The target is the copper chaperone PCu(A)C from Actinomycetes, or possibly one domain of it.

Target sequence: MRKLVKATNATLALSALLLITGCGAGPDAQTRLTSKLTDGVEANIGDLRMVNTLLVAQPDGSAVLVGTVINNGNKSDRISSITTGGFEATLTPFAPALNIGGKAVFSGDSANAIAVFTDLNAKIGDHVLVEFTFSGAGKLKANLLVREKSAEFANVSGAPLVN

The site combines a strand surface with neighboring loops. The binder, a helical miniprotein of 87 residues, starts from this sequence: SPYSVEEIYEVSERELLADEEFRKPFEKYKPIFEEAKKIVEKVGEKLTLKELWEELKKFLEKKGEKDDTLASMVKYFVQLYFLLRNQ

Structure prediction before any mutation:
């Protein structure tokens, strides 16, 4: 089995202390906010939450989605498509399921889905407006940062998960 | 090593048959899927993804099938073909 991307969780646990609890503010809260603002998009539609979502440019001009979509709702859903500017990502498996309490994970050791934009040729550092279409929740647009395939993203690949 | 068209078809078939929502539609339309496979075998190497999908849309229109689920599943097969054929 080939692992596609290891998830990086460099999160420090002190964020709650910034809320004026008397001893409250700590460096962890600032670290988490800075990380979220620079690394990936967070967004919601209905009871679905998208976190840490961005694109990783590949040497061949493709772009691979990384991030997670979480279903906190009482209804199952699916990702029926992911599109930008007339390009459609190839999703494996077909229309990834978002079961109640479940998630679609697009990177790391727990990945259960892959999304690849072939021939996108996105420029590293640009933002790309991507539309997620959910069968139940509807359409969510997110402006995704394009990152280089290096460092924490060095192993991000559009190769399908091997069974 | 590259996947053959048959192997790519089998990947799509396995995923669709395993999914509760798509199993019955796939079984219903399997003969049309087999015809689509033959089209991909014949012309797929000559065409871009968009061109091949346009050819298969024309094929589906000729069959008189206007089922959006069928169209989505055939489109998925085309997408897998381009993802996997040069792996």

The target's strands present T90, L91, T92 and V116, while its loops supply nonpolar P93, F94 and P160 and charged R78 and E88. Initially, binder residues L16, F22, S72, M73 and Y76 gather around F94. The binder's D19 and E21 form salt bridges with R78, and its K75 forms one with E88.

All structures and binding effects described here are computed, and none has been measured. Each trial edits the parent sequence, meaning the best binder so far, and is compared with it.

The first trial, L80D, scores far below the parent sequence. Binder L80, in helix 4, only grazes target T92, yet with aspartate there the complex cannot be modelled reliably. A charge may be costly where a leucine is partly shielded from water, whether by the target or by the binder's own helices. Leucine stays.

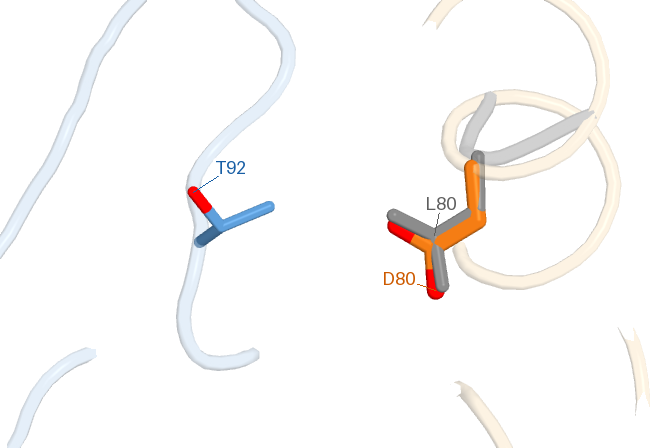
L80D near target T92, with the variant overlaid on the parent pose, the old side chain gray, the new one orange and target residues blue. In every panel, a dashed line is a polar contact in that particular model; the text follows the consensus of the predictions, so the two can differ.

With F22Q, in helix 2, the ranking is essentially unchanged. The phenylalanine lies against target R78, F94 and A95. Glutamine keeps only F94, and binder M73 also loses touch with that ring. The lost packing appears dispensable in this setting, but the edit brings no gain and is not kept.

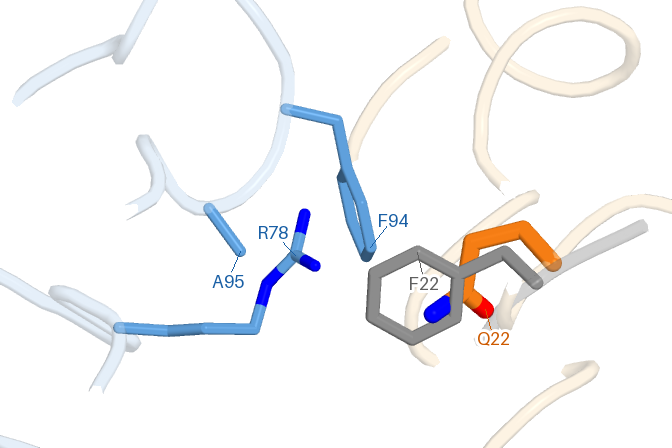
F22Q with target R78, F94 and A95.

V11F ranks better than the parent sequence. The valine in helix 1 has no consistent contact with the target, whereas phenylalanine reaches target P160. Aromatic faces pair well with proline rings, and the longer side chain probably covers nonpolar surface that valine cannot reach. The edit is carried forward.

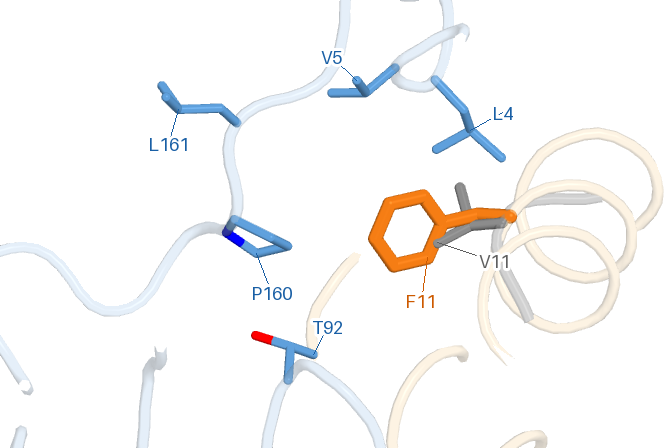
V11F with target L4, V5, T92, P160 and L161, the old binder overlaid on the new pose.

The next trial combines P2Y and Q79R and is inferior by the score. Near the binder's N-terminus, tyrosine gives up the proline's glancing contact with target R2. In helix 4, arginine retains the glutamine's packing on target T90 and adds packing, a salt bridge and a backbone hydrogen bond with target E88. Binder L84 also meets target V162. These added contacts do not explain the decline, and neither edit can be singled out. Both are dropped.

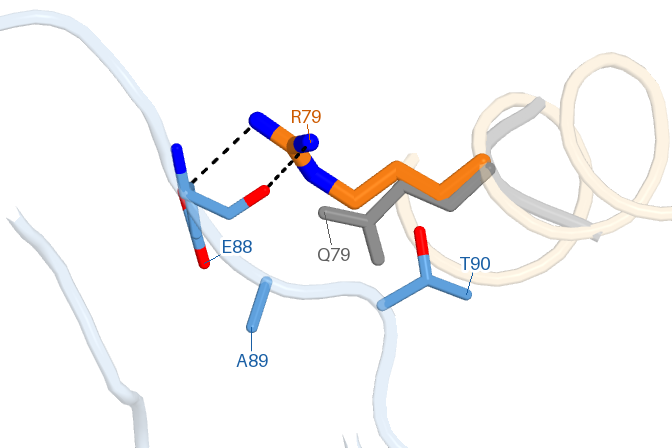
Q79R with target E88, A89 and T90.

E21Y scores below the parent sequence. The glutamate, in a binder loop, rests against target R78 and pairs with its positive charge. Tyrosine merely brushes the arginine, and binder F22 loses its contact there too, although L84 gains target V162. Loss of the salt bridge is a plausible cause, and glutamate is retained.

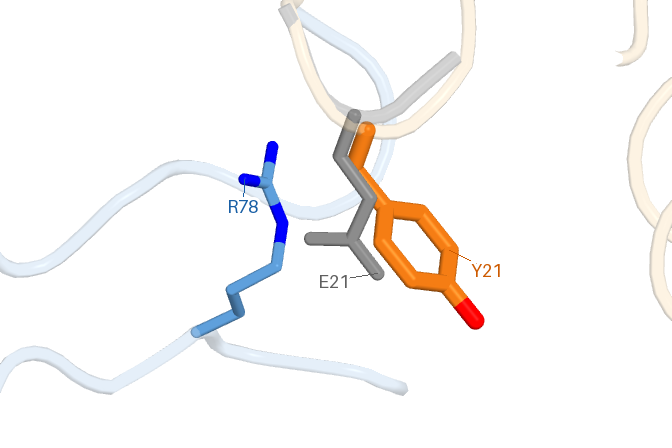
E21Y beside target R78.

Together, F11L and Y76R rank far worse. In the parent sequence, binder F11 covers target P160 and binder Y76 lies on target F94, but the variant has no dependable placement. Removing two aromatic rings while bringing a charge to a nonpolar patch could account for this, though the share of each edit is unknown. Neither is kept.

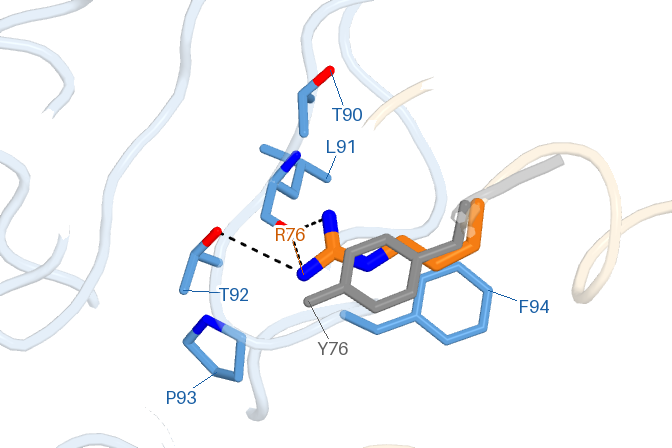
Y76R with target T90, L91, T92, P93 and F94.

R14F, in helix 1, is far inferior by the score and is discarded. The arginine has no persistent target contact at this stage, yet phenylalanine leaves the predicted binding arrangement uncertain. The contacts offer no explanation.

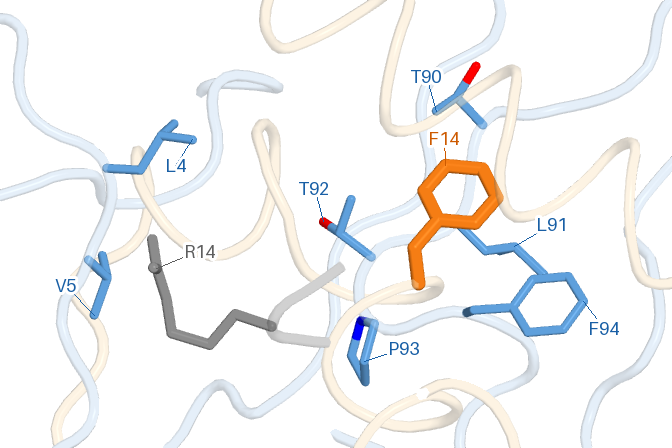
R14F with target L4, V5 and T90 through F94, the variant overlaid on the parent pose.

The trial of L83I scores far below the parent sequence. This helix 4 leucine spans target T90, V116 and P160. Isoleucine holds the first two but misses P160, while binder L84 picks up target V162. Although the two side chains are isomers, isoleucine branches closer to the backbone, which may spoil the fit between strand and loop and is also less favorable in a helix. Leucine remains.

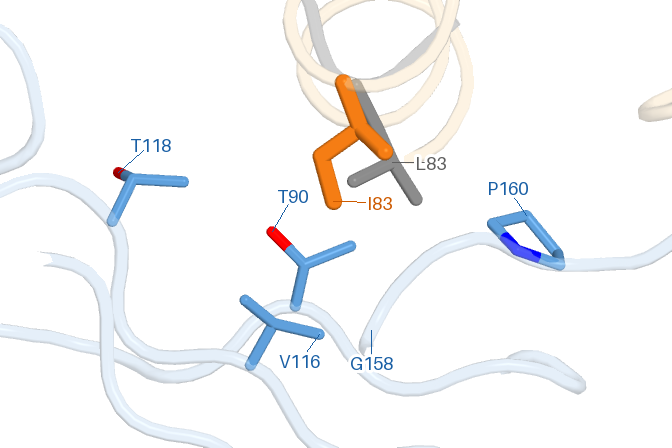
L83I with target T90, V116, T118, G158 and P160, the old binder overlaid on the new pose.

K30L with S72A is superior by the score. Position 30, in helix 2, makes no regular target contact as either residue. Position 72, in helix 4, touches target F94 before and after. Alanine favors helices and may suit the ring better than a hydroxyl does, but the gain cannot be assigned to one edit. Binder L84 gains target V162, as it also does in several lower-ranking variants. Both edits enter the parent sequence.

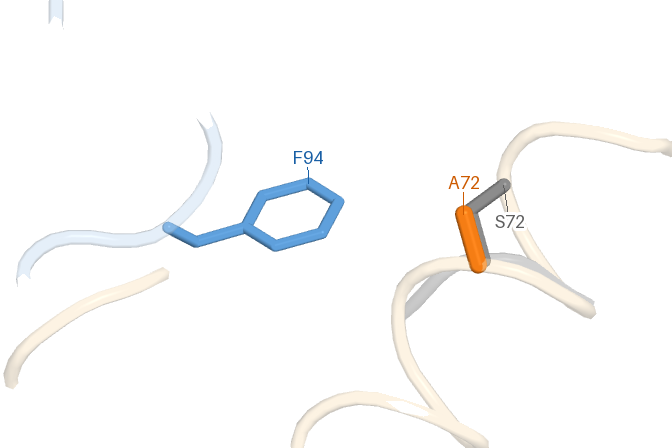
S72A beside target F94.

Tried on this updated parent sequence, L83I ranks far worse. Leucine here contacts target V116 and P160, whereas isoleucine contacts T90, V116 and T118. Binder R14 also gains a hydrogen bond to the backbone of target N163. P160 is lost in both isoleucine variants, suggesting that where this side chain packs matters more than how many neighbors it has. The edit is set aside.

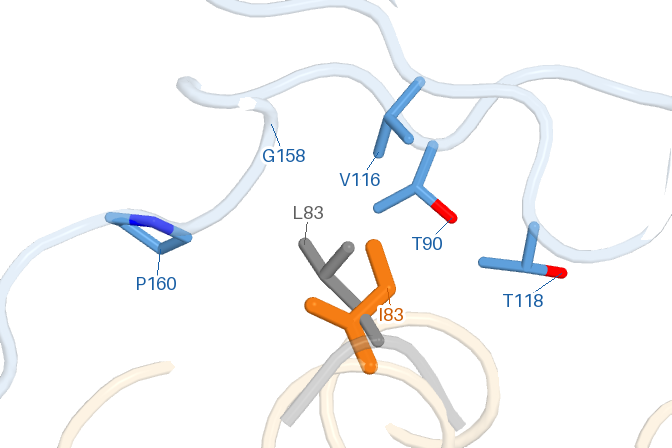
L83I with target T90, V116, T118, G158 and P160.

Y76W scores above the parent sequence. The tyrosine in helix 4 rests on target T92 and F94. Tryptophan lies against P93 and F94 and forms a hydrogen bond with the backbone of target L91, while binder E15 loses its contact with P93. The indole seems well suited here because it combines a broad nonpolar face with an NH that can donate to a backbone carbonyl. It is carried forward.

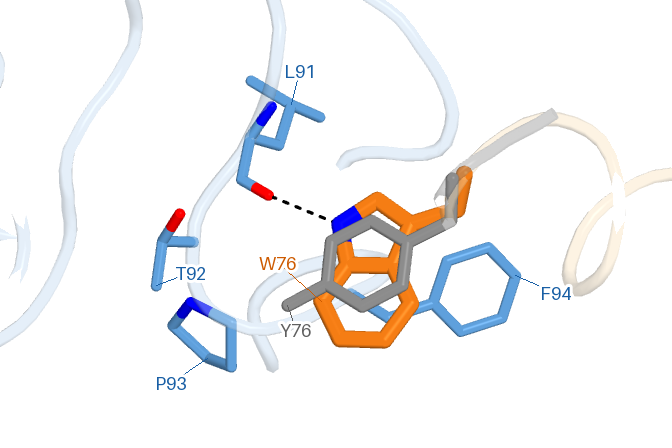
Y76W with target L91, T92, P93 and F94.

Q79L ranks level with the parent sequence. Glutamine forms a hydrogen bond with target E88 and packs against target T90. Leucine packs against both and has a backbone hydrogen bond to T90, while binder L80 and L83 gain target T90 and T118, respectively. The added contacts may simply offset the lost polar bond, and glutamine stays.

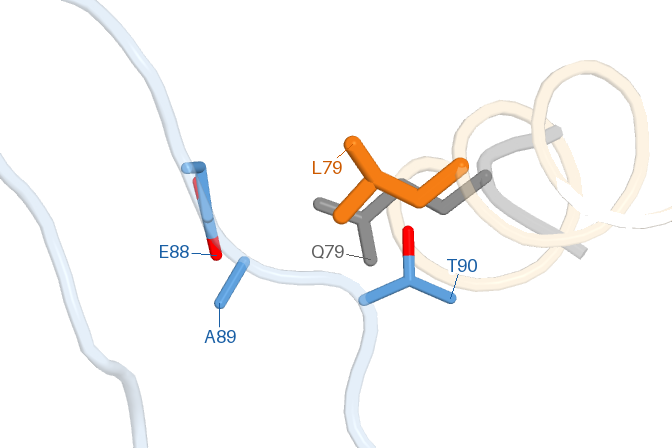
Q79L with target E88, A89 and T90.

The pair E21Q and L83R is far inferior by the score. At binder position 21, glutamine still touches target R78, but a hydrogen bond replaces the salt bridge. At position 83, arginine keeps target V116 and finds a salt bridge with target D60, yet gives up T90 and P160. Binder Y3 and L84 both lose target V162. Earlier trials suggest that either edit could be harmful, and neither is adopted.

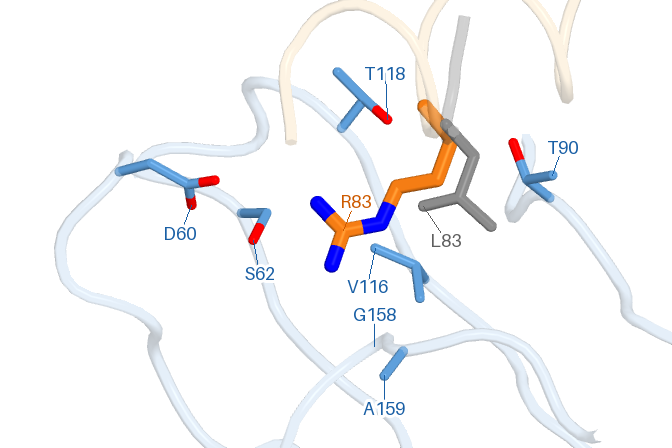
L83R with target D60, S62, T90, V116, T118, G158 and A159.

R14H and K75W together score far below the parent sequence, where binder R14 now forms a hydrogen bond with the backbone of target V162 and binder K75 pairs with target E88. No trustworthy complex emerges for the variant. Replacing two long, positive side chains with rings may remove useful polar anchors, but their effects are not separated. Both edits are dropped.

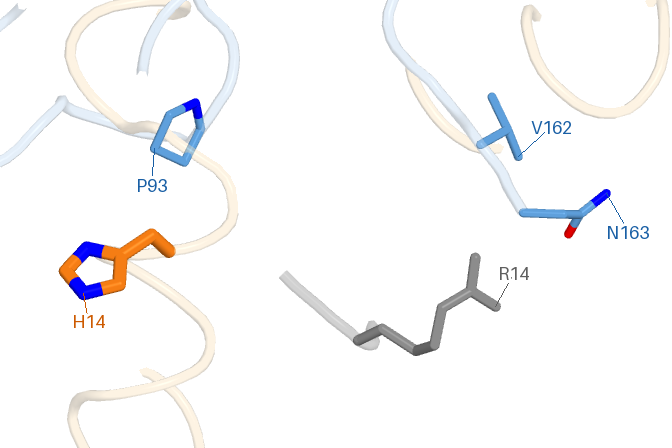
R14H with target P93, V162 and N163, the variant overlaid on the parent pose.

Q79F ranks far worse and is not kept. The glutamine's contacts with target E88 and T90 vanish, and phenylalanine finds no stable partner. The binder shifts, pulling its F11 and L83 off target P160. Since leucine is tolerated here, the likely difficulty is the size and rigidity of the ring rather than its nonpolar character.

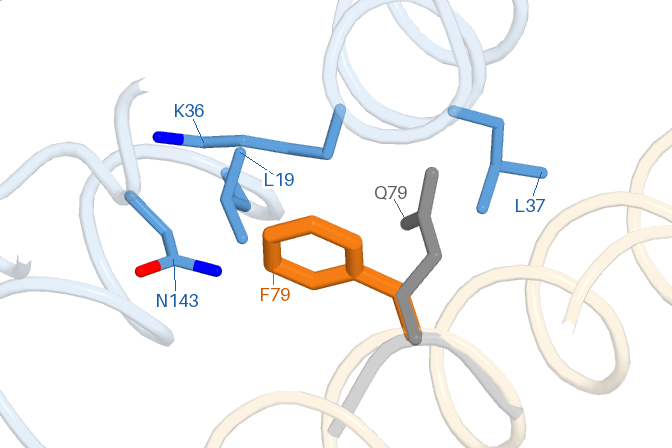
Q79F with target L19, K36, L37 and N143, the old binder overlaid on the new pose.

R85K leaves the score about where it was. Neither side chain at this helix 4 position engages the target consistently, and the positive charge is preserved, so little effect is expected. The parent sequence keeps arginine.

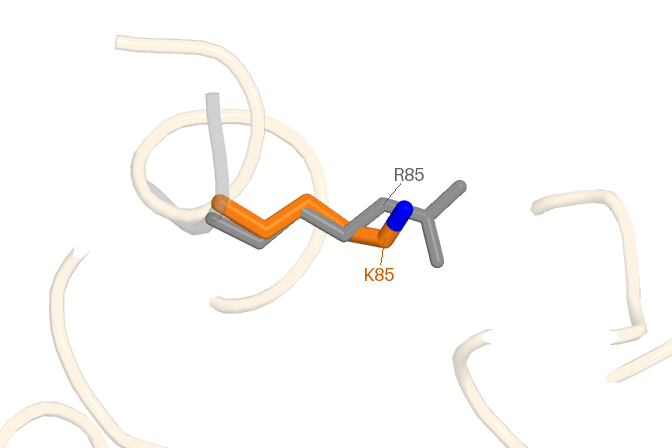
R85K, with no target residue near enough to be drawn.

M73H scores on a par with the parent sequence. Methionine and histidine both lie against target F94 from helix 4, suggesting that this spot accepts either a flexible chain or a small polar ring. Methionine is retained.

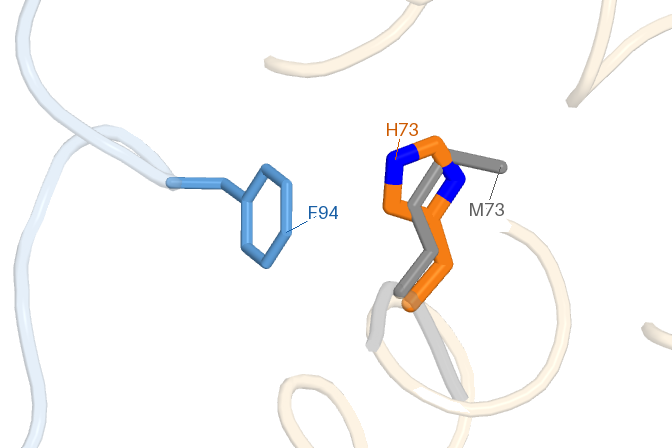
M73H beside target F94.

The best design overall carries V11F, K30L, S72A and Y76W. It scores far above the starting design, and its interface is predicted with confidence.

Final sequence: SPYSVEEIYEFSERELLADEEFRKPFEKYLPIFEEAKKIVEKVGEKLTLKELWEELKKFLEKKGEKDDTLAAMVKWFVQLYFLLRNQ

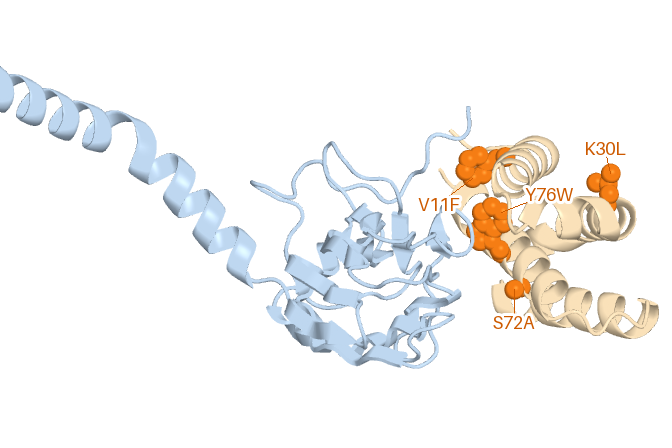
The final complex, with the target pale blue, the binder pale orange and side chains that differ from the start shown as orange spheres.

The predictions favor a binder that covers two nonpolar regions of this target. At target P93 and F94, they favor tryptophan at binder position 76, which also bonds to the target's L91 backbone. L16, F22, A72 and M73 surround F94, with some latitude at 22 and 73, and A72 is supported only jointly with L30. Around target P160, they favor phenylalanine at binder position 11, which finally also touches T92 and V162, and leucine at 83, reaching across to T90 and V116. Binder Y3 and L84 add packing on V162.

Around these patches, the predictions favor an acidic residue at binder position 21, facing target R78 alongside D19, and glutamine or leucine at 79. R14 and K75 are worth keeping for the target's V162 backbone and E88, although K75 is never tested alone. The edits to avoid are aspartate at 80, isoleucine at 83, tyrosine at 21 and phenylalanine at 14 or 79. Arginine at 76, 79 or 83 is also suspect, though each appears only in a paired trial.